# Editing a nanobody against a BsuPI domain protein

The target is an intracellular proteinase inhibitor BsuPI domain-containing protein from Bacteroidota.

Target sequence: MLLFSSYTVTAQRGYTEFETEDNMMVMYRWQRATFFKKDSDAVLNLRVTNQNETAVNWTYIVGFYEKGILVYQSEKNQLCFKPGQTRRGGLAGLRFSLEGMKQEDTEKEGFAWDFVTFDVEEVDSCN

Starting nanobody sequence: DVQLVESGGGLVQAGGSLGLSCAASGTISSINLMGWYRQAPGKQREMVATSTSNGYATYADSAKGRFTISRDNAKNTVYLQMNSLKPEDTAVYYCNYRELLPGGRRIQYWGQGTQVTVSS

Predicted starting complex, target first:
């Protein structure tokens, strides 16, 4: 069986590996905002795991780019992760969308998303 | 792989100017993001300015109006012109290279850093 690394990640739980940086493993998937409405907006969902042995504050901003032009930038967010903790979902601040952008737009040539800010700071504990 | 070489750091008086450059070599994607981050002692690393290979620039609030990022794609080199420097601009400045890929997967590289010191 021939497997590409991105295909292997996608075959597990519908998430694709984005990157592990500073021991923060970031997984992502695109979903429709309304599952059964294919013309609803695309939502980027992140699943982030702190692989450090310490608690960390993670500061991040997400951007969407079309042909190298930033078309969406999230608010600056900060989340504290306990060692080994995984966070996901909108209440955690890990869902992002641009009004009017559909899931097929995320597959077009020239589209990309990335972190505008990705900063990790070790802390003694989270609350 | 991509390798990054920064230059241009140094000591400068407040109100002065300094130019940084970062040359990238290796396998360079056609759609990429290069830029500058900085880290002062005891502080978290922060973005200063980034530029896509198409020339779209993004600046931190602290840099707007004083710093200008530019690129020479023929040399795969990004520049940061820093004017009206303040003591709080003192930091190690790091070059960053990222590929902009469909669906968000990226490859990222960092330079070794160059010290900028602004005396009062």
């Amino acid at each position: 069986m021939l497997l590409f690394s991105s295909y292997t990640v996608t075959a597990q739980r519908g998430y694709t590996e984005f990157e592990t940086e500073d021991n923060m493993m970031v997984m992502y998937r695109w979903q429709r905002a309304t599952f059964f409405k294919k013309d609803s907006d695309a939502v980027l969902n992140l699943r982030v795991t702190n692989q450090n042995e310490t608690a960390v504050n993670w500061t991040y901003i997400v951007g969407f780019y079309e042909k190298g032009i930033l078309v969406y930038q999230s608010e600056k967010n900060q989340l504290c992760f306990k060692p080994g903790q995984t966070r996901r979902g909108g209440l955690a601040g890990l869902r992002f969308s641009l009004e009017g952008m559909k899931q097929e737009d995320t597959e077009k040539e020239g589209f990309a998303w990335d972190f505008v800010t990705f900063d990790v700071e070790e802390v003694d504990s989270c609350n | 792989d991509v390798q990054l070489v920064e230059s241009g750091g140094g000591l400068v008086q407040a109100g002065g100017s300094l130019g940084l450059s970062c040359a990238a070599s290796g396998t360079i994607s056609s759609i990429n993001l290069m830029g500058w981050y900085r880290q002062a002692p005891g502080k978290q690393r922060e973005m200063v300015a980034t530029s896509t290979s198409n020339g779209y620039a993004t600046y931190a609030d602290s840099a707007k109006g004083r710093f200008t990022i530019s690129r020479d794609n023929a040399k795969n080199t990004v520049y940061l012109q820093m004017n009206s420097l303040k003591p709080e601009d003192t930091a190690v400045y790091y070059c960053n290279y990222r590929e902009l890929l469909p669906g968000g997967r990226r490859i990222q590289y960092w330079g070794q850093g160059t010290q900028v010191t602004v005396s009062s």

All structures and effects on binding are computed rather than measured, and reflect how a predictive model judges the interface.

## 1. R98->D

The predicted outcome of R98->D for engagement of the target is a large loss. In the parent, here the starting nanobody, this CDR3 arginine forms a salt bridge with target D114. With aspartate, the binder cannot be placed reliably. Reversing the charge probably turns an attraction into a repulsion, and R98 stays.

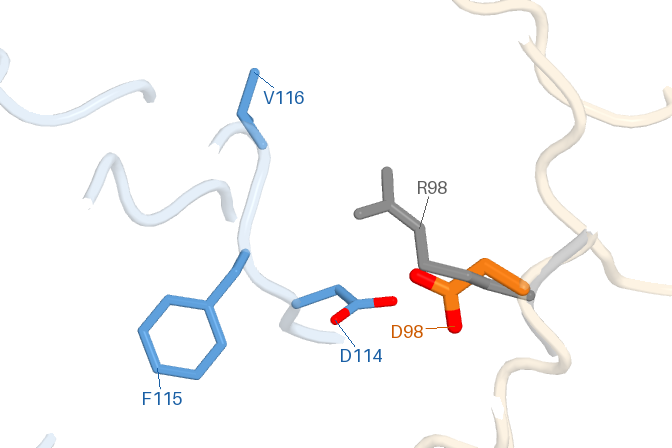
R98->D near target D114, F115 and V116, with the variant laid onto the parent's pose, the old side chain gray, the new one orange and target residues blue. Here and below, any dashes link polar atoms that lie close in one sampled model; the text counts only contacts that most of the models share.

## 2. R106->W

For R106->W, also in CDR3, the computed verdict is a heavy loss. The arginine lies against target F18, E19 and D114 and forms salt bridges with E19, E21 and D114. The variant has no dependable pose. Tryptophan offers ample surface but no positive charge, which this acidic patch appears to need. The parent is unchanged.

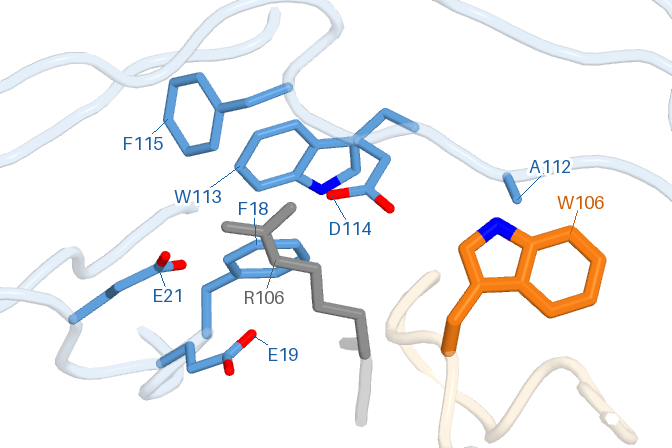
R106->W beside target F18, E19, E21 and D114.

## 3. G104->S

G104->S makes predicted binding stronger. The CDR3 glycine only grazes target F18, Y28 and W113, whereas the serine hydrogen-bonds to Y28 through its backbone. Nearby, binder R105 gains a salt bridge with target E17, and binder R98 settles against target D114. Binder R106 gives up its own packing there but gains a backbone-to-backbone hydrogen bond with target F18.

Serine is less flexible than glycine, so it may help by steadying a useful loop shape. The edit is carried forward.

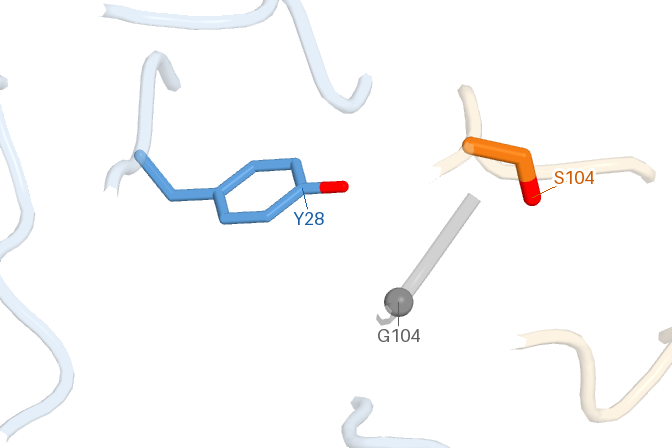
G104->S beside target Y28, with the earlier binder laid onto the new pose.

## 4. R98->K

R98->K yields a binder expected to grip the target far less firmly than the parent. The arginine packs and pairs its charge with target D114, and also hydrogen-bonds to the backbone of target F115. Lysine keeps the charge, yet no convincing complex emerges. Since aspartate and lysine both fare badly, the site seems to need the reach and multiple hydrogen-bond donors of arginine, which is retained.

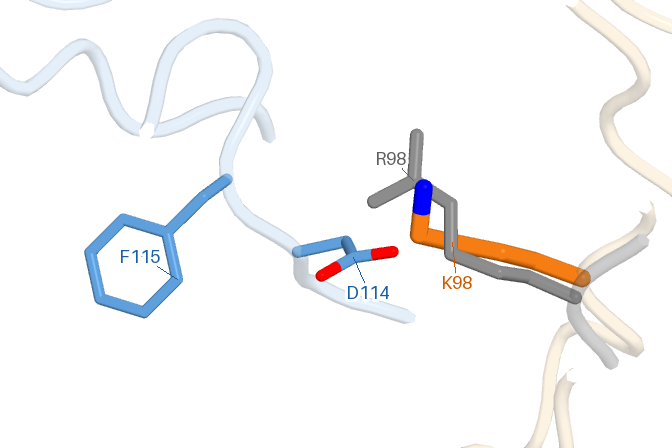
R98->K with target D114 and F115.

## 5. Q108->R

Where Q108->R is made, modelled affinity slips. The CDR3 glutamine hydrogen-bonds to target E19 and E21, while the arginine forms salt bridges with target E19 and D114. Binder R98 gains contacts with target F18 and E19 but loses its bond to the F115 backbone. Binder R106 loses its packing against target E19 and its salt bridge with E21.

The added arginine may compete with those already serving this acidic patch. The edit is dropped.

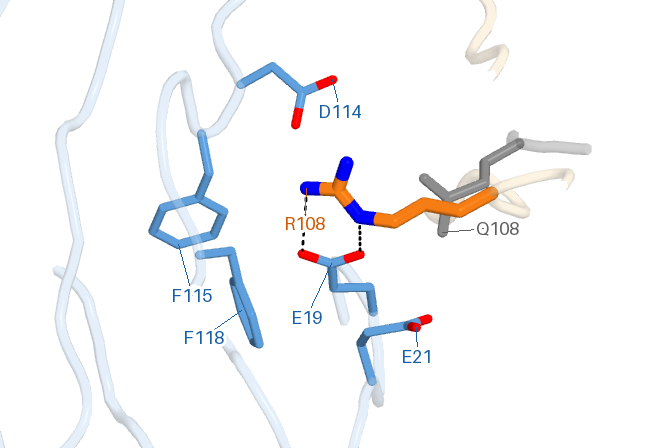
Q108->R among target E19, E21, D114, F115 and F118.

## 6. L101->P

The result of L101->P is a steep fall in predicted engagement. This CDR3 leucine makes only glancing contact with target F111 and A112, so lost contacts hardly explain why the variant lacks a reliable pose. Proline restricts the backbone and removes its amide hydrogen, and may therefore distort the loop. The parent keeps L101.

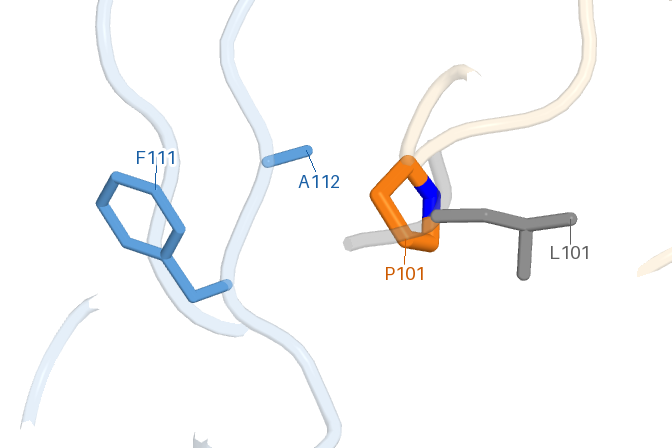
L101->P next to target F111 and A112.

## 7. I31->M

The computed verdict on I31->M is neutral. In CDR1, isoleucine and methionine both rest against target K67. One hydrophobic side chain apparently does much the same job as the other in this parent, and the edit is not adopted.

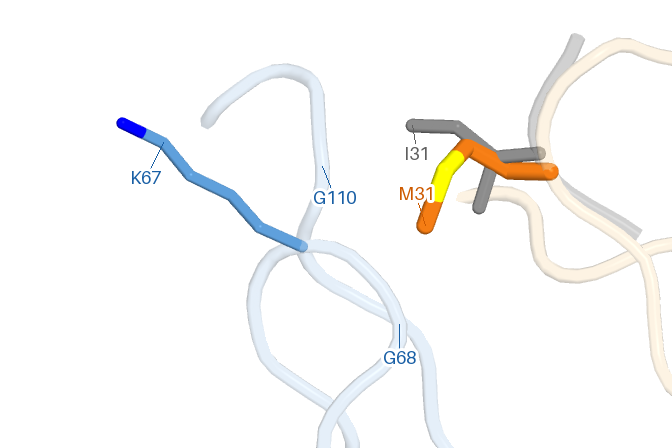
I31->M near target K67, G68 and G110.

## 8. L100->V

L100->V makes predicted binding much weaker. The CDR3 leucine sits against target Y65 and A112, and with valine the binder's placement becomes uncertain. Valine is still hydrophobic, but it is shorter and branches closer to the backbone, so it probably cannot fill the same space. Leucine remains.

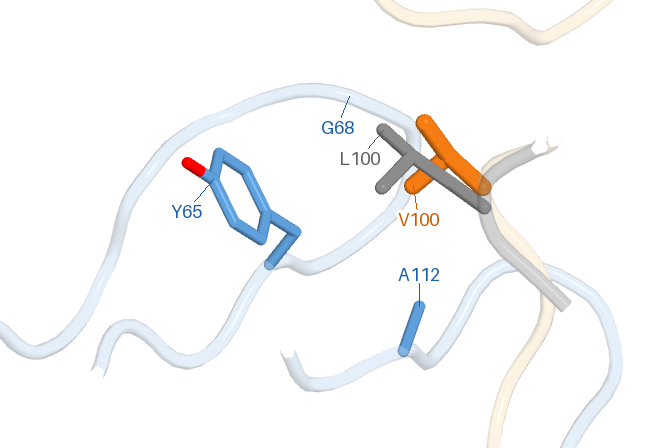
L100->V by target Y65, G68 and A112, with the variant laid onto the parent's pose.

## 9. T58->R

T58->R gives a binder predicted to hold the target much more loosely than the parent does. The CDR2 threonine just brushes target V116, and the variant has no trustworthy pose from which to read new contacts. That faint contact does not explain so large a loss, though a long, charged side chain may be hard to accommodate here. T58 is kept.

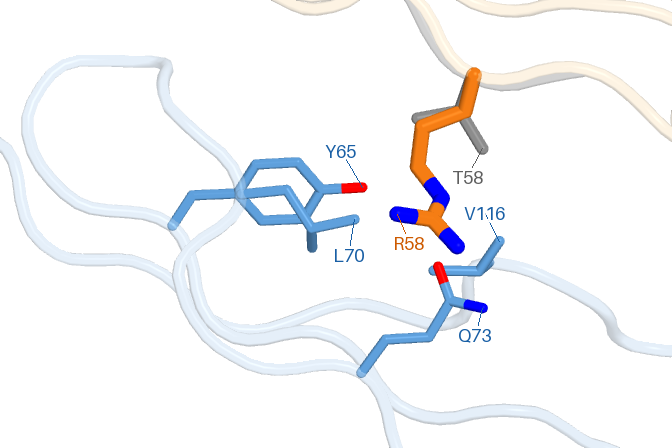
T58->R near target Y65, L70, Q73 and V116, with the variant laid onto the parent's pose.

## 10. P102->T

With P102->T, computed affinity climbs. The CDR3 proline only skims target T106, E107, K108 and F111. Threonine packs against target E107 and K108, hydrogen-bonds to the backbone of K108, G110 and F111, and adds a bond between its own backbone and that of F111. In the binder's framework, the M47 backbone gains a hydrogen bond to target D119.

Threonine supplies a hydroxyl and a backbone amide hydrogen, both absent from proline, and these likely suit the target's exposed main chain. The edit joins the parent.

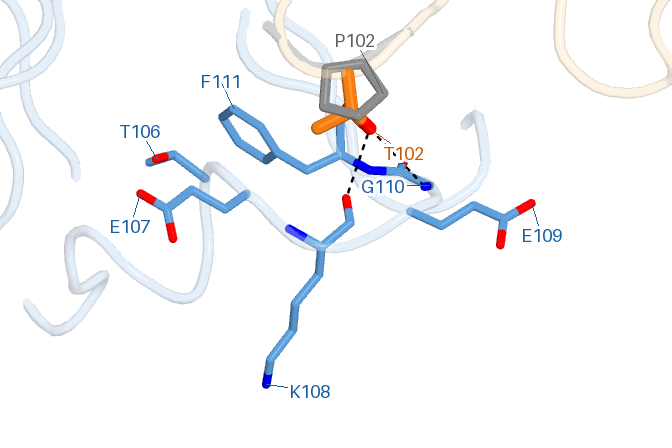
P102->T along target residues T106 to F111.

## 11. L101->F

The modelled outcome of L101->F is a loss of engagement. Unlike the lightly touching leucine, phenylalanine lies against target F18, Y28 and W113, and its backbone hydrogen-bonds to W113 and D114. Binder Y56 also gains a bond to target Q73. However, binder T52 and N54 lose their hydrogen bonds to the target backbone at G68 and K67, and binder R98 no longer packs against target D114.

Seating the ring may shift the binder at a cost that outweighs the local gains. The edit is set aside.

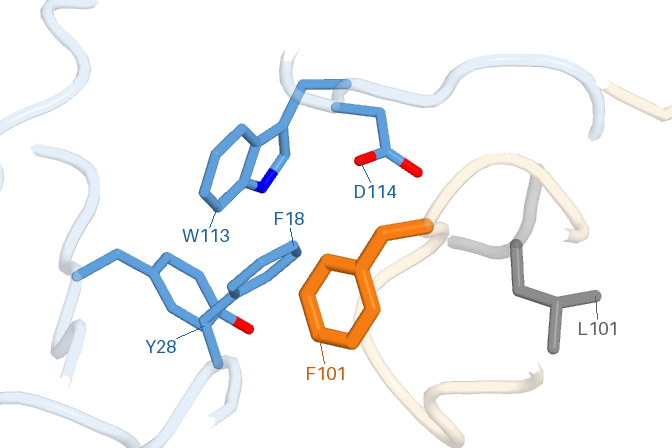
L101->F with target F18, Y28, W113 and D114, the earlier binder laid onto the new pose.

## 12. S53->I

For S53->I, the predicted verdict is a gain. The CDR2 serine has no lasting contact with the target, whereas isoleucine rests on target G68. Binder R105 and R106 gain packing against target F18 and D114, respectively, although binder T52 and N54 lose their hydrogen bonds to the target backbone.

Glycine leaves the main chain exposed, plausibly giving a hydrophobic side chain a surface to cover. The same CDR2 bonds disappear in round 11, so their loss alone does not decide an outcome. I53 is carried forward.

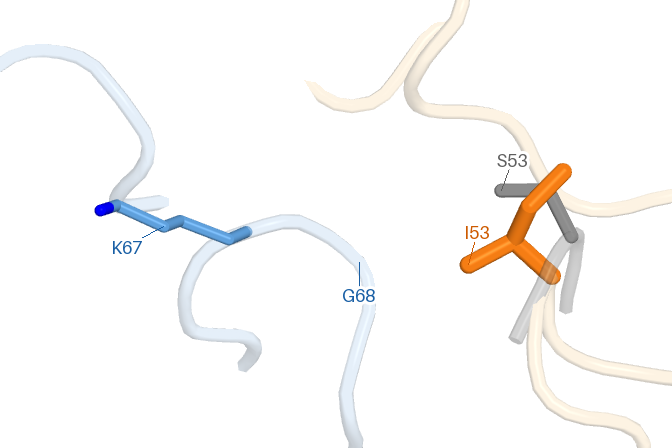
S53->I beside target K67 and G68.

## 13. T58->Q

T58->Q weakens computed binding. In the present parent, the threonine packs against target V116. Glutamine keeps that contact and adds a hydrogen bond to target Q73, but binder R106 loses its packing against target D114. The local contacts do not explain the decline. Together with round 9, it suggests that a compact side chain fits better than a long one, and threonine stays.

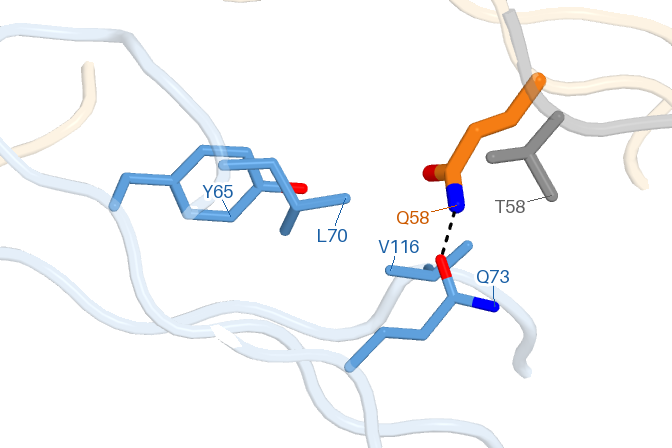
T58->Q among target Y65, L70, Q73 and V116.

## 14. T102->Y

T102->Y yields a binder expected to grip less firmly than the parent. Tyrosine preserves the backbone-to-backbone bond with target F111, but loses threonine's packing against target E107 and its side-chain bonds to the K108, G110 and F111 backbone. Binder R105, R106 and Q108 also lose packing contacts. Tyrosine's hydroxyl probably sits too far out to replace threonine's, and the edit is discarded.

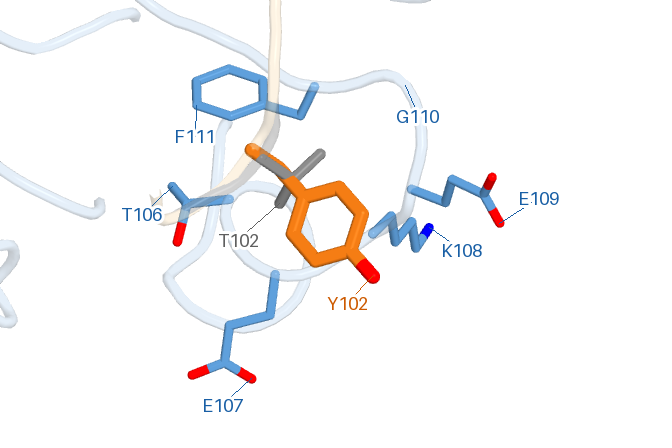
T102->Y along target residues T106 to F111.

## 15. I31->M

When I31->M is made in the current parent, predicted affinity rises. Isoleucine contacts only target K67, while methionine now also reaches target G68 and G110. Binder L100 gains packing against target G68, though binder T102 loses its backbone-to-backbone bond with target F111.

The same edit is neutral in round 7, before the parent acquires T102 and I53. These may create a setting that the flexible methionine can use, although their separate contributions are untested. The edit is kept.

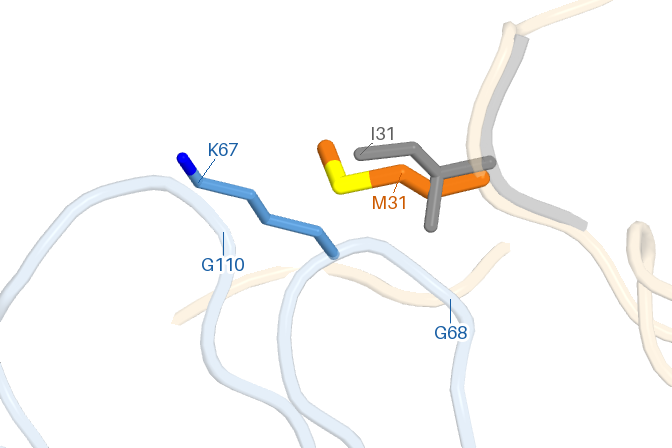
I31->M with target K67, G68 and G110.

## The resulting design and what the target favors

The best design combines G104->S, P102->T, S53->I and I31->M. It is predicted to bind far better than the starting nanobody, and its interface is modelled with confidence.

Final sequence: DVQLVESGGGLVQAGGSLGLSCAASGTISSMNLMGWYRQAPGKQREMVATSTINGYATYADSAKGRFTISRDNAKNTVYLQMNSLKPEDTAVYYCNYRELLTGSRRIQYWGQGTQVTVSS

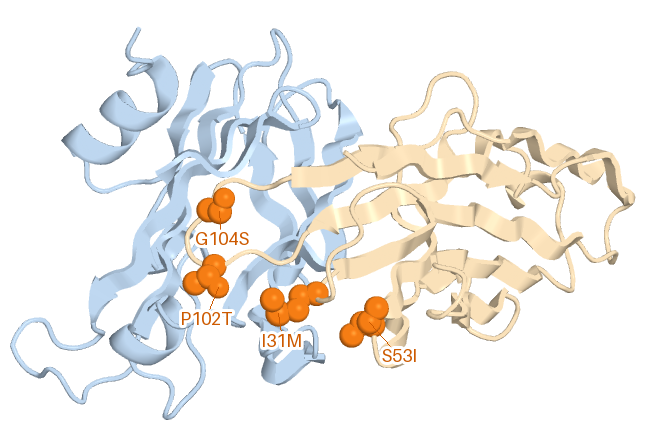
The whole final complex, with the target pale blue, the binder pale orange and the side chains that differ from the start as orange spheres.

The predictions favor an interface carried mainly by CDR3. Binder positions 98 and 106 call for arginine, the first facing target D114 and the F115 backbone, the second spanning target E19, E21 and D114. Beside them, neutral glutamine at 108 is preferred to another arginine. Leucine at 100 covers target Y65 and A112, threonine at 102 offers a short hydroxyl-bearing side chain to the target backbone, and serine at 104 appears to support the loop near target Y28.

Outside CDR3, the predictions favor hydrophobic cover around target K67 and G68, supplied by binder I53 and, once the other edits are present, M31. Compact threonine suits binder position 58, beside target V116.

The predictions disfavor replacing either key arginine, even with lysine at 98, as well as shortening L100, putting proline or phenylalanine at 101, and placing long or bulky side chains at 58 or 102. Added contacts at an edited residue are not enough to improve predicted binding, and must be weighed against what the rest of the interface gives up.